# Engineering an antibody Fv against a Bacteroidota lipoprotein

The target was a periplasmic or secreted lipoprotein from Bacteroidota.

Target sequence: MSNPLKNIPLKTFRQFLTHQGLKCIRHSGGHEIWSRHDLTRPVPLQSHIDPVPEFIVKTILKTIKASKEDYIDFLENG

Starting Fv, numbered sequentially along each chain: VH: QITLKESGPTLVKPTQTLTLTCTFSGFSPSSKYMRFSWIRQPPGKALEWLASIYLELDETYNPSLKSRLTVTKDTSKNQVVLTMTNMDPVDTATYYCARTRHRAFDYWGQGTLVTVSS VL: DIQMTQSPSSLSTSVGDRVTITCRASQDVFPKLAWYQQKPGKAPKLLIYDASTLHSGVASRFSGSGSGTDFTFTISSLQPEDVATYFCQQGMDNPYTFGQGTKLEIK

Predicted complex (target, then binder):
Amino acid sequence: MSNPLKNIPLKTFRQFLTHQGLKCIRHSGGHEIWSRHDLTRPVPLQSHIDPVPEFIVKTILKTIKASKEDYIDFLENG
Amino acid sequence: QITLKESGPTLVKPTQTLTLTCTFSGFSPSSKYMRFSWIRQPPGKALEWLASIYLELDETYNPSLKSRLTVTKDTSKNQVVLTMTNMDPVDTATYYCARTRHRAFDYWGQGTLVTVSS
Amino acid sequence: DIQMTQSPSSLSTSVGDRVTITCRASQDVFPKLAWYQQKPGKAPKLLIYDASTLHSGVASRFSGSGSGTDFTFTISSLQPEDVATYFCQQGMDNPYTFGQGTKLEIK
Repeated sequence: MSNPLKNIPLKTFRQFLTHQGLKCIRHSGGHEIWSRHDLTRPVPLQSHIDPVPEFIVKTILKTIKASKEDYIDFLENG
Repeated sequence: QITLKESGPTLVKPTQTLTLTCTFSGFSPSSKYMRFSWIRQPPGKALEWLASIYLELDETYNPSLKSRLTVTKDTSKNQVVLTMTNMDPVDTATYYCARTRHRAFDYWGQGTLVTVSS
Repeated sequence: DIQMTQSPSSLSTSVGDRVTITCRASQDVFPKLAWYQQKPGKAPKLLIYDASTLHSGVASRFSGSGSGTDFTFTISSLQPEDVATYFCQQGMDNPYTFGQGTKLEIK
């Protein structure tokens, strides 16, 4: 398994966002909107797409100032 | 118990290539995404991160030393290998391998002093 | 490279005293700030990661706080075994960088 960002289950990714200090603040048009006080723009996540597409994972990581390492550490620590 | 141990030469002549091996053990089978780093410390000076290796795809290097460094791994032997070319007396330091978690270093080997002199 | 500057460079105090060491980064590194203890001839030991999270097995007298560029490491009640050099480290940007260290002694 050489790419840990592939095939991330939607439920797992929500748990990761919570672990990174984000909260889901609303739902709109098939999207969940996540936020954290230091972020300048909201983080949309499609609420019905499972697993989360890798490109979307990478985009969200960049937006929340996280990295692949943060996700892997989350998986190892739960 | 998690352990890491550095092995390799303790004396290297200027211009030679240094090869150090880190042998690790005691990690849980469920820990399939491990990242290891090489860090050095010149006598009496601050620690300097050299490189990290994360699975076979994600090596990262200190940009100031990148042209001289290669890190490889052999997971079947529980080993990570550092190669550093064109050694110079300023590279004299204790070299550590460490497990990398949380973008920090939570378990360290005992270190090996490498002296570079004629 | 992100420079990490520690203050003070050395500190001598008494058993039972509160010890405070500061670390300033040249740019925002929150939350990827760690603290290490290093005794002479030994490898560093991780005490705190993610600015304030105590590493497993580390005594509760050690703590960390801060955000942005300014971080503080505290020993609530100094013990004899705490004589060491303490380093901060940022993991936010490549290369990861360390502070120059603070040498802590008992007077």

Every structure and every statement about binding here came from a computed prediction, not a measurement.

## Contacts with the target's acidic helix

The first variant changed heavy-chain arginine 35 to leucine and tyrosine 54 to phenylalanine. Arg35 had formed a salt bridge with target Glu69, and Tyr54 had rested against target Ile72. Predicted binding was reduced, and the complex could not be modelled reliably. Losing the charge pair was a plausible cause, but the missing tyrosine hydroxyl may also have mattered.

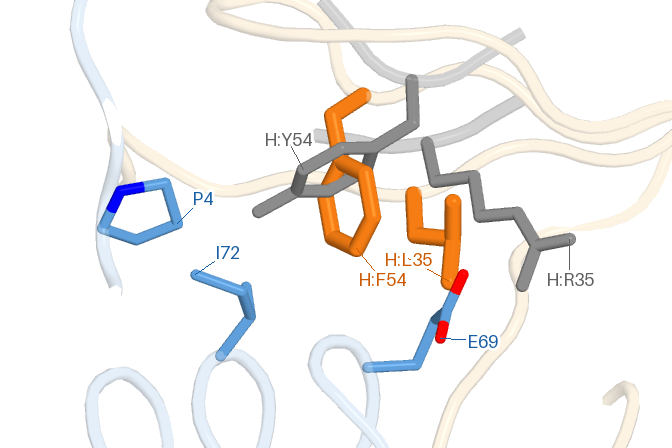
Heavy-chain arginine 35 to leucine and tyrosine 54 to phenylalanine, with old side chains gray, new ones orange, and target Pro4, Glu69 and Ile72 blue. Throughout, dashed lines are the polar contacts of just the one model drawn; some don't hold up in repeat predictions, and the text doesn't count them.

In CDR-H3, heavy-chain arginine 101 to leucine replaced a side chain that paired with target Asp73, lay against Glu76 and hydrogen-bonded to Asn77. Predicted binding was essentially unchanged, and the starting sequence remained the working design. The leucine's placement was uncertain, leaving this tolerance unexplained.

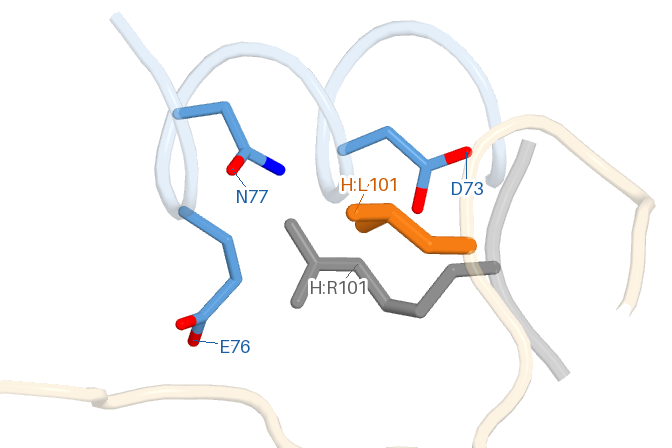
Heavy-chain arginine 101 to leucine, beside target Asp73, Glu76 and Asn77.

The same mutation was then combined with heavy-chain arginine 103 to methionine. Arg103 had made a hydrogen bond to target Ser67 and a salt bridge to Asp70. The predicted effect was negative, with no dependable structure. Since Leu101 alone had been tolerated, the cost probably came from losing Arg103, or both positive charges together.

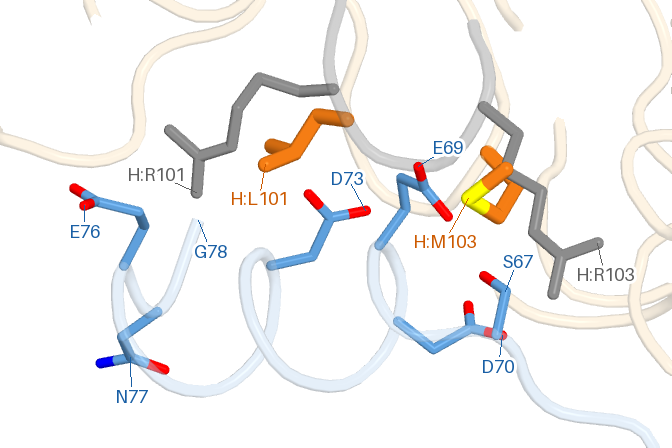
Heavy-chain arginine 101 to leucine and arginine 103 to methionine, near target Ser67, Asp70, Asp73 and Glu76.

Another variant joined heavy-chain leucine 57 to lysine with arginine 101 to glutamate. Leu57 had only grazed target Ser2, while Arg101 had paired with Asp73. Predicted binding was reduced. The geometry was unresolved, and although the acidic helix may have repelled the glutamate, the lysine could have shared the blame.

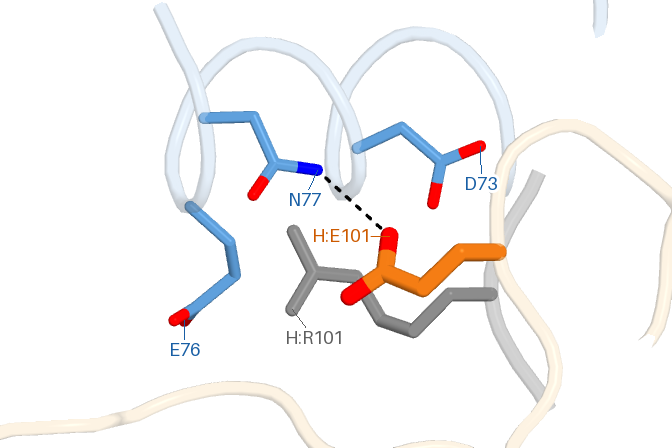
Heavy-chain arginine 101 to glutamate, with target Asp73, Glu76 and Asn77.

Light-chain lysine 32 to tyrosine exchanged a CDR-L1 residue that formed a salt bridge with target Asp70. The predicted effect was negative, so the lysine stayed. No trustworthy arrangement emerged, but the result suggested that tyrosine could not make up for that bridge in this background.

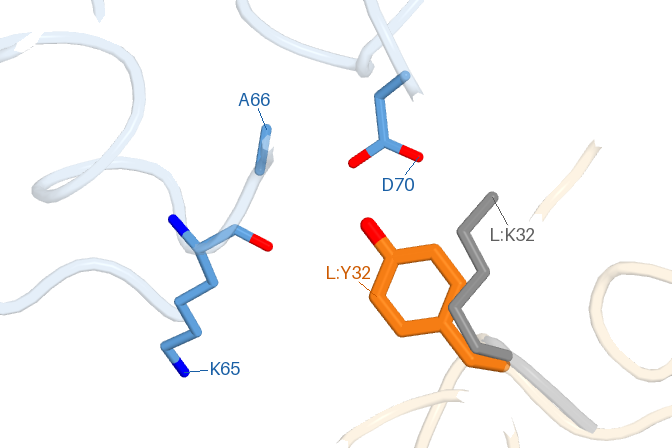
Light-chain lysine 32 to tyrosine, overlaid on the working design's pose near target Lys65, Ala66 and Asp70.

## The heavy-chain loops around target Ile72 and Glu76

Heavy-chain serine 31 to threonine came together with heavy-chain aspartate 106 to leucine. Ser31 had hydrogen-bonded to target Glu76, whereas Asp106 had no consistent target contact. Predicted binding was greatly improved, and both mutations entered the working design.

Thr31 merely brushed target Glu76, and Leu106 made no lasting contact. The gains appeared elsewhere: heavy-chain Leu57 settled against target Pro4, heavy-chain Arg99 formed a salt bridge with target Glu76, and heavy-chain Arg101 hydrogen-bonded to the backbone of target Asp73. Removing the aspartate may have freed Arg99 or made the Fv's charge better suited to an acidic surface, but neither mutation was tested alone.

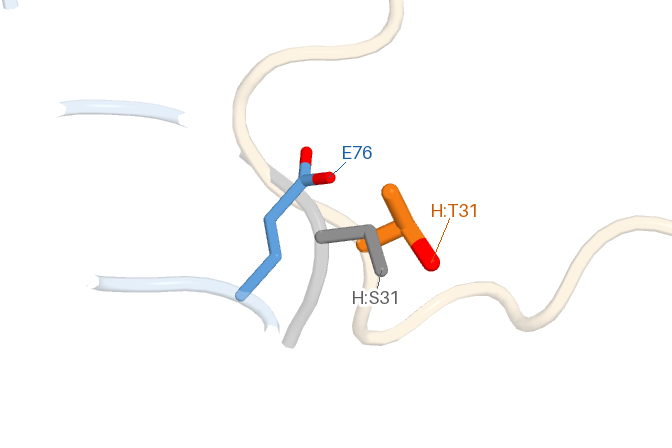
Heavy-chain serine 31 to threonine, beside target Glu76.

Next came heavy-chain tyrosine 54 to arginine, at a CDR-H2 position whose ring now lay against target Glu69 and Ile72. The predicted effect was strongly negative, and no reliable binding geometry was found. Despite the nearby glutamate, a flexible, charged side chain was probably a poor substitute for a flat packing surface.

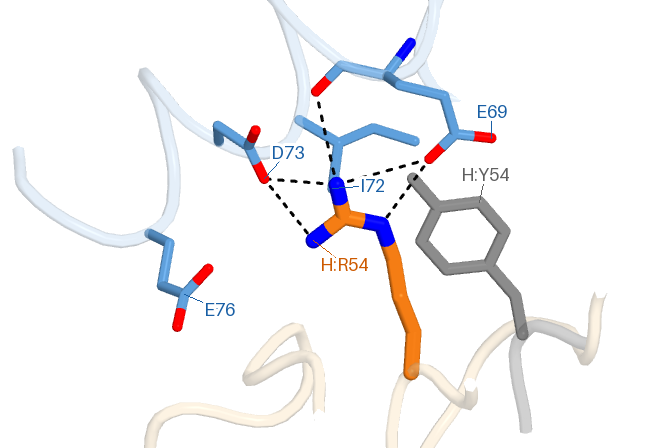
Heavy-chain tyrosine 54 to arginine, with target Glu69, Ile72, Asp73 and Glu76.

Heavy-chain leucine 57 to phenylalanine enlarged a residue that sat against target Ser2 and Pro4. Predicted binding was reduced. The ring contacted target Pro4 and Ile72, and heavy-chain Tyr33 reached target Leu75, but heavy-chain Arg101 lost its salt bridge to target Asp73. The added bulk may have shifted the fit at that bridge's expense.

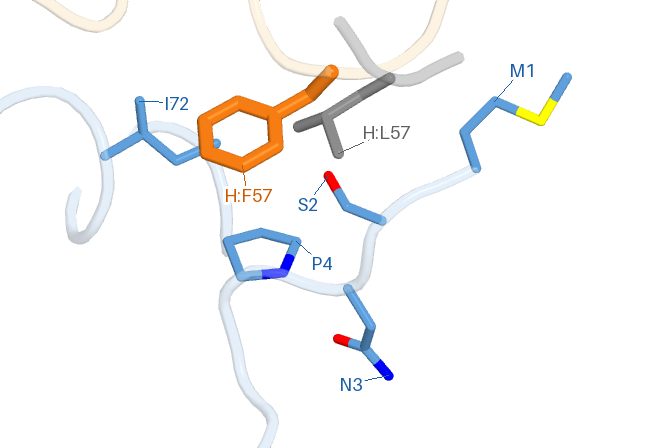
Heavy-chain leucine 57 to phenylalanine, near target Ser2, Pro4 and Ile72.

Heavy-chain tyrosine 54 to valine put a small, branched side chain where the ring had covered target Glu69 and Ile72. A large reduction in predicted binding followed. Valine kept only the Ile72 contact, and heavy-chain Arg35 lost its bridge to target Glu69. Extra packing by heavy-chain Thr31, Tyr33 and Leu57 did not compensate, suggesting that the position needed reach as well as hydrophobicity.

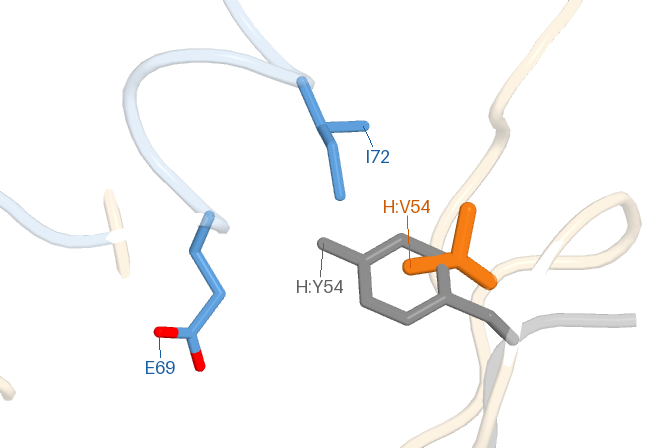
Heavy-chain tyrosine 54 to valine, facing target Glu69 and Ile72.

Heavy-chain arginine 99 to asparagine altered the salt-bridge partner of target Glu76. Its predicted effect was negative. Asn99 held no steady contact, although heavy-chain Tyr33 gained packing and a backbone hydrogen bond with that glutamate. The shorter, neutral amide apparently could not replace the charge pair.

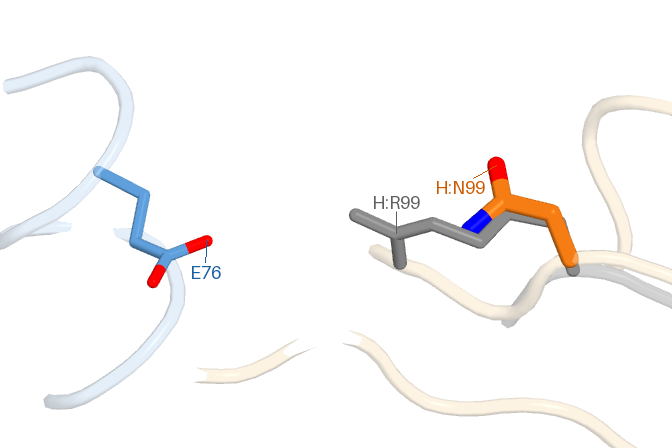
Heavy-chain arginine 99 to asparagine, with target Glu76.

## CDR-L1 and the heavy-chain contacts along the helix

Light-chain proline 31 to lysine changed a residue with no persistent target contact. Predicted binding was improved, and the mutation joined the working design. Lys31 did not engage the target either, but neighbouring light-chain Phe30 now leaned on target Arg36 and Lys65. Proline restricts the backbone, so its removal may have let the loop reposition; the added positive charge could also have helped.

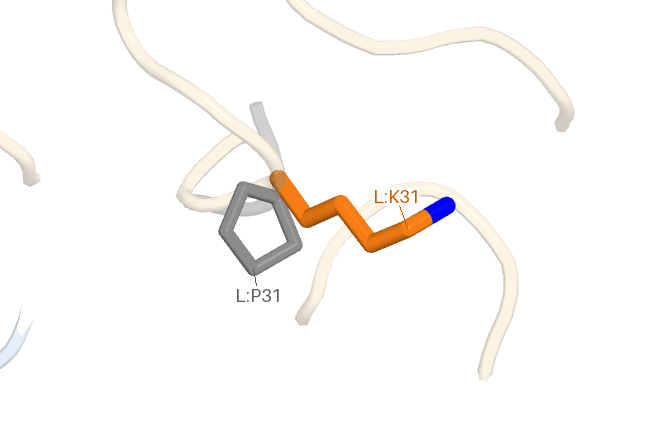
Light-chain proline 31 to lysine, with no target residue near enough to draw.

Heavy-chain tyrosine 54 to arginine was tried in this new background, where the ring still met target Glu69 and Ile72. Predicted binding was again sharply reduced, without a credible model of the complex. The light-chain mutation had seemingly left the preference for a ring intact.

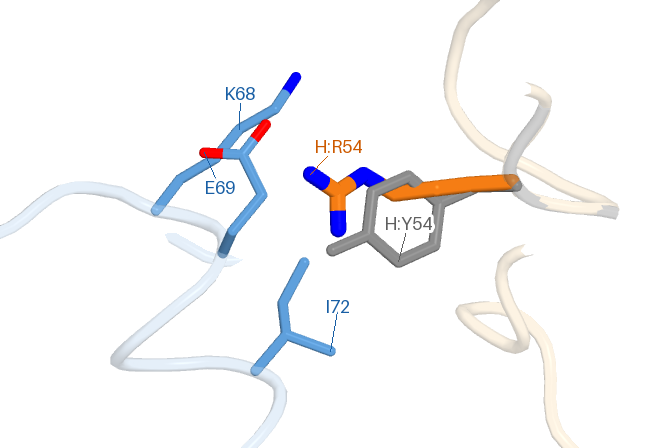
Heavy-chain tyrosine 54 to arginine, overlaid on the working design's pose near target Lys68, Glu69 and Ile72.

Heavy-chain tyrosine 54 to tryptophan presented a larger ring to those same two target residues. The predicted effect was negative, though milder than with arginine or valine. Trp54 kept both contacts and added target Lys68, while heavy-chain Thr31 and Leu57 gained packing. However, the bridge between heavy-chain Arg101 and target Asp73 disappeared. As with heavy-chain Phe57, more bulk in CDR-H2 may have disturbed the fit of CDR-H3.

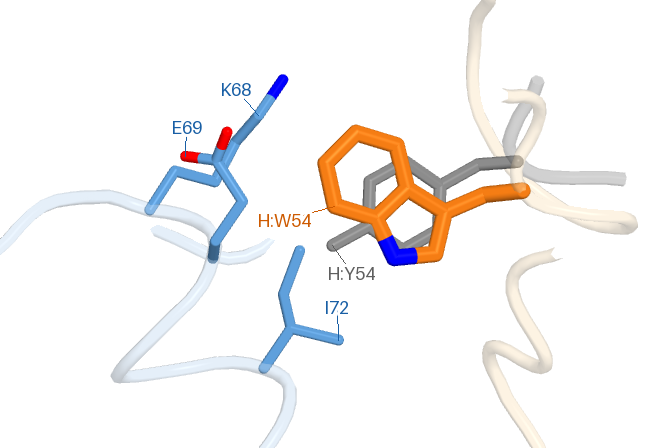
Heavy-chain tyrosine 54 to tryptophan, beside target Lys68, Glu69 and Ile72.

Heavy-chain arginine 101 to glutamate was then made alone. The arginine had paired with target Asp73 and hydrogen-bonded to the backbones of Asp73 and Gly78. Predicted binding was greatly reduced. Glu101 only skimmed target Asp73 and Asn77, consistent with charge repulsion and a carboxylate's inability to donate hydrogen bonds.

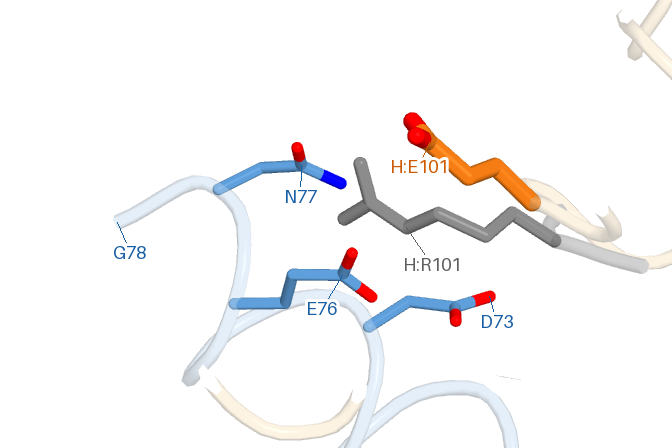
Heavy-chain arginine 101 to glutamate, near target Asp73, Glu76, Asn77 and Gly78.

Light-chain lysine 32 to tyrosine recurred, with the lysine still bridging to target Asp70. This time the predicted effect was positive, and the variant became the working design. Tyr32 hydrogen-bonded to the backbone of target Lys65. Meanwhile, Lys65 lost a salt bridge with light-chain Asp28 and packing with light-chain Met92, and heavy-chain Arg35 lost its bridge to target Glu69.

These contacts alone did not explain the gain. Perhaps light-chain Lys31 now supplied the loop's positive charge, although the two retained heavy-chain mutations also distinguished this background from the earlier attempt.

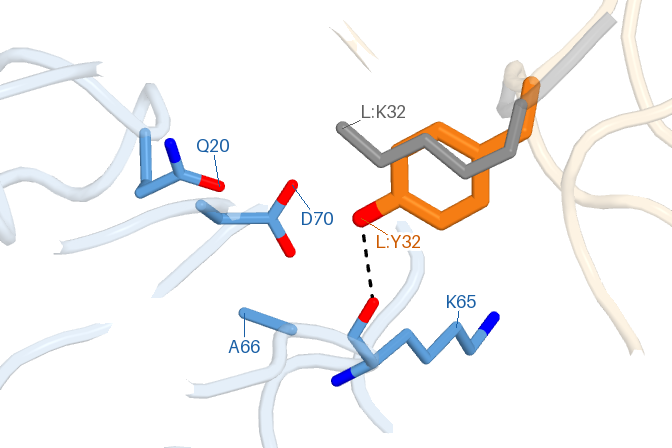
Light-chain lysine 32 to tyrosine, with target Gln20, Lys65, Ala66 and Asp70.

In CDR-H1, heavy-chain tyrosine 33 to valine replaced a residue that hydrogen-bonded to target Ser2 and pressed against Pro4 and Ile72. The predicted effect was strongly negative. Val33 touched only target Ile72, heavy-chain Leu57 lost target Pro4, and heavy-chain Asp58 lost a salt bridge to target Lys68. Tyrosine had probably spanned the target's N-terminus and helix in a way valine could not.

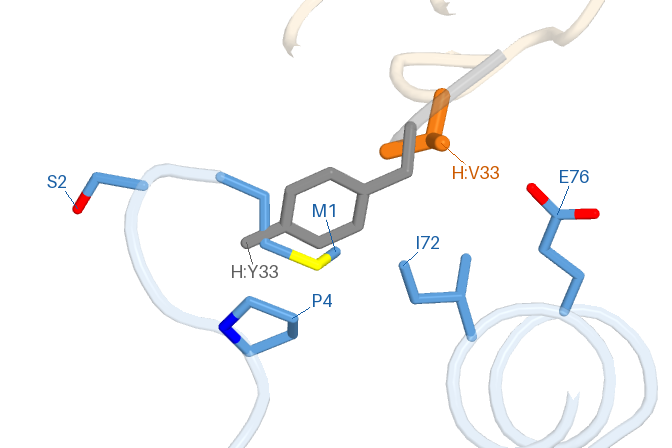
Heavy-chain tyrosine 33 to valine, near target Ser2, Pro4 and Ile72.

Heavy-chain arginine 101 to histidine changed a residue that now bridged to both target Asp73 and Glu76 and bonded to the Asp73 backbone. Predicted binding was much reduced. Histidine packed and hydrogen-bonded with target Asp73 and Asn77 but formed neither salt bridge, and heavy-chain Asp58 lost its pairing with target Lys68. A shorter, mostly neutral side chain probably could not serve both carboxylates. Leucine had been tolerated before Arg101 acquired this wider role, so the dependence may have developed with the design.

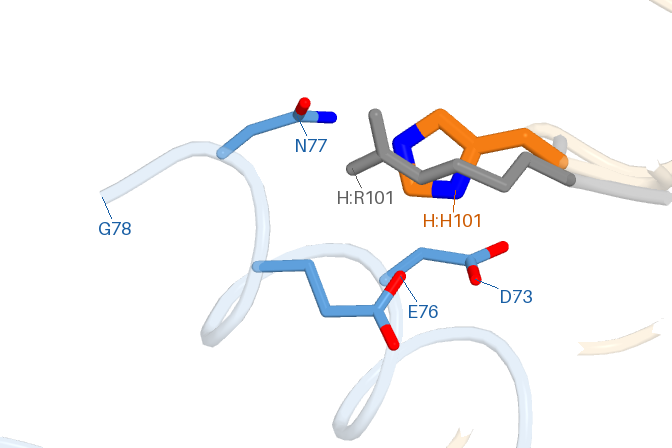
Heavy-chain arginine 101 to histidine, with target Asp73, Glu76, Asn77 and Gly78.

## The whole interface

The best design carried heavy-chain serine 31 to threonine and aspartate 106 to leucine, plus light-chain proline 31 to lysine and lysine 32 to tyrosine. Its predicted binding was greatly improved over the start, and its interface was modelled with confidence.

Final sequence: VH: QITLKESGPTLVKPTQTLTLTCTFSGFSPSTKYMRFSWIRQPPGKALEWLASIYLELDETYNPSLKSRLTVTKDTSKNQVVLTMTNMDPVDTATYYCARTRHRAFLYWGQGTLVTVSS VL: DIQMTQSPSSLSTSVGDRVTITCRASQDVFKYLAWYQQKPGKAPKLLIYDASTLHSGVASRFSGSGSGTDFTFTISSLQPEDVATYFCQQGMDNPYTFGQGTKLEIK

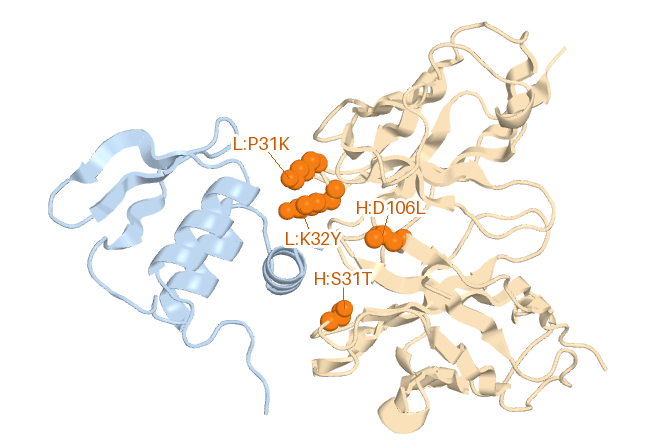
The final complex, with the target pale blue, the Fv pale orange and the mutated side chains as orange spheres.

The predictions favored long, positive side chains against the target's acidic helix: heavy-chain Arg99 at Glu76, Arg101 at Asp73 and Glu76, and Arg103 at Asp70. Around target Ile72 and Pro4, they favored tyrosines at heavy-chain positions 33 and 54 and leucine at 57. Heavy-chain Asp58 and His102 also contacted target Lys68 and Asp73, respectively, but were never varied.

Near target Lys65, the preferred light-chain loop offered Phe30 for packing and Tyr32 for a hydrogen bond to the backbone, the latter favored only with the other retained mutations present. The predictions argued against glutamate or histidine at heavy-chain position 101, removing the charge at 99, valine at 33 or 54, arginine at 54, and extra bulk at 54 or 57.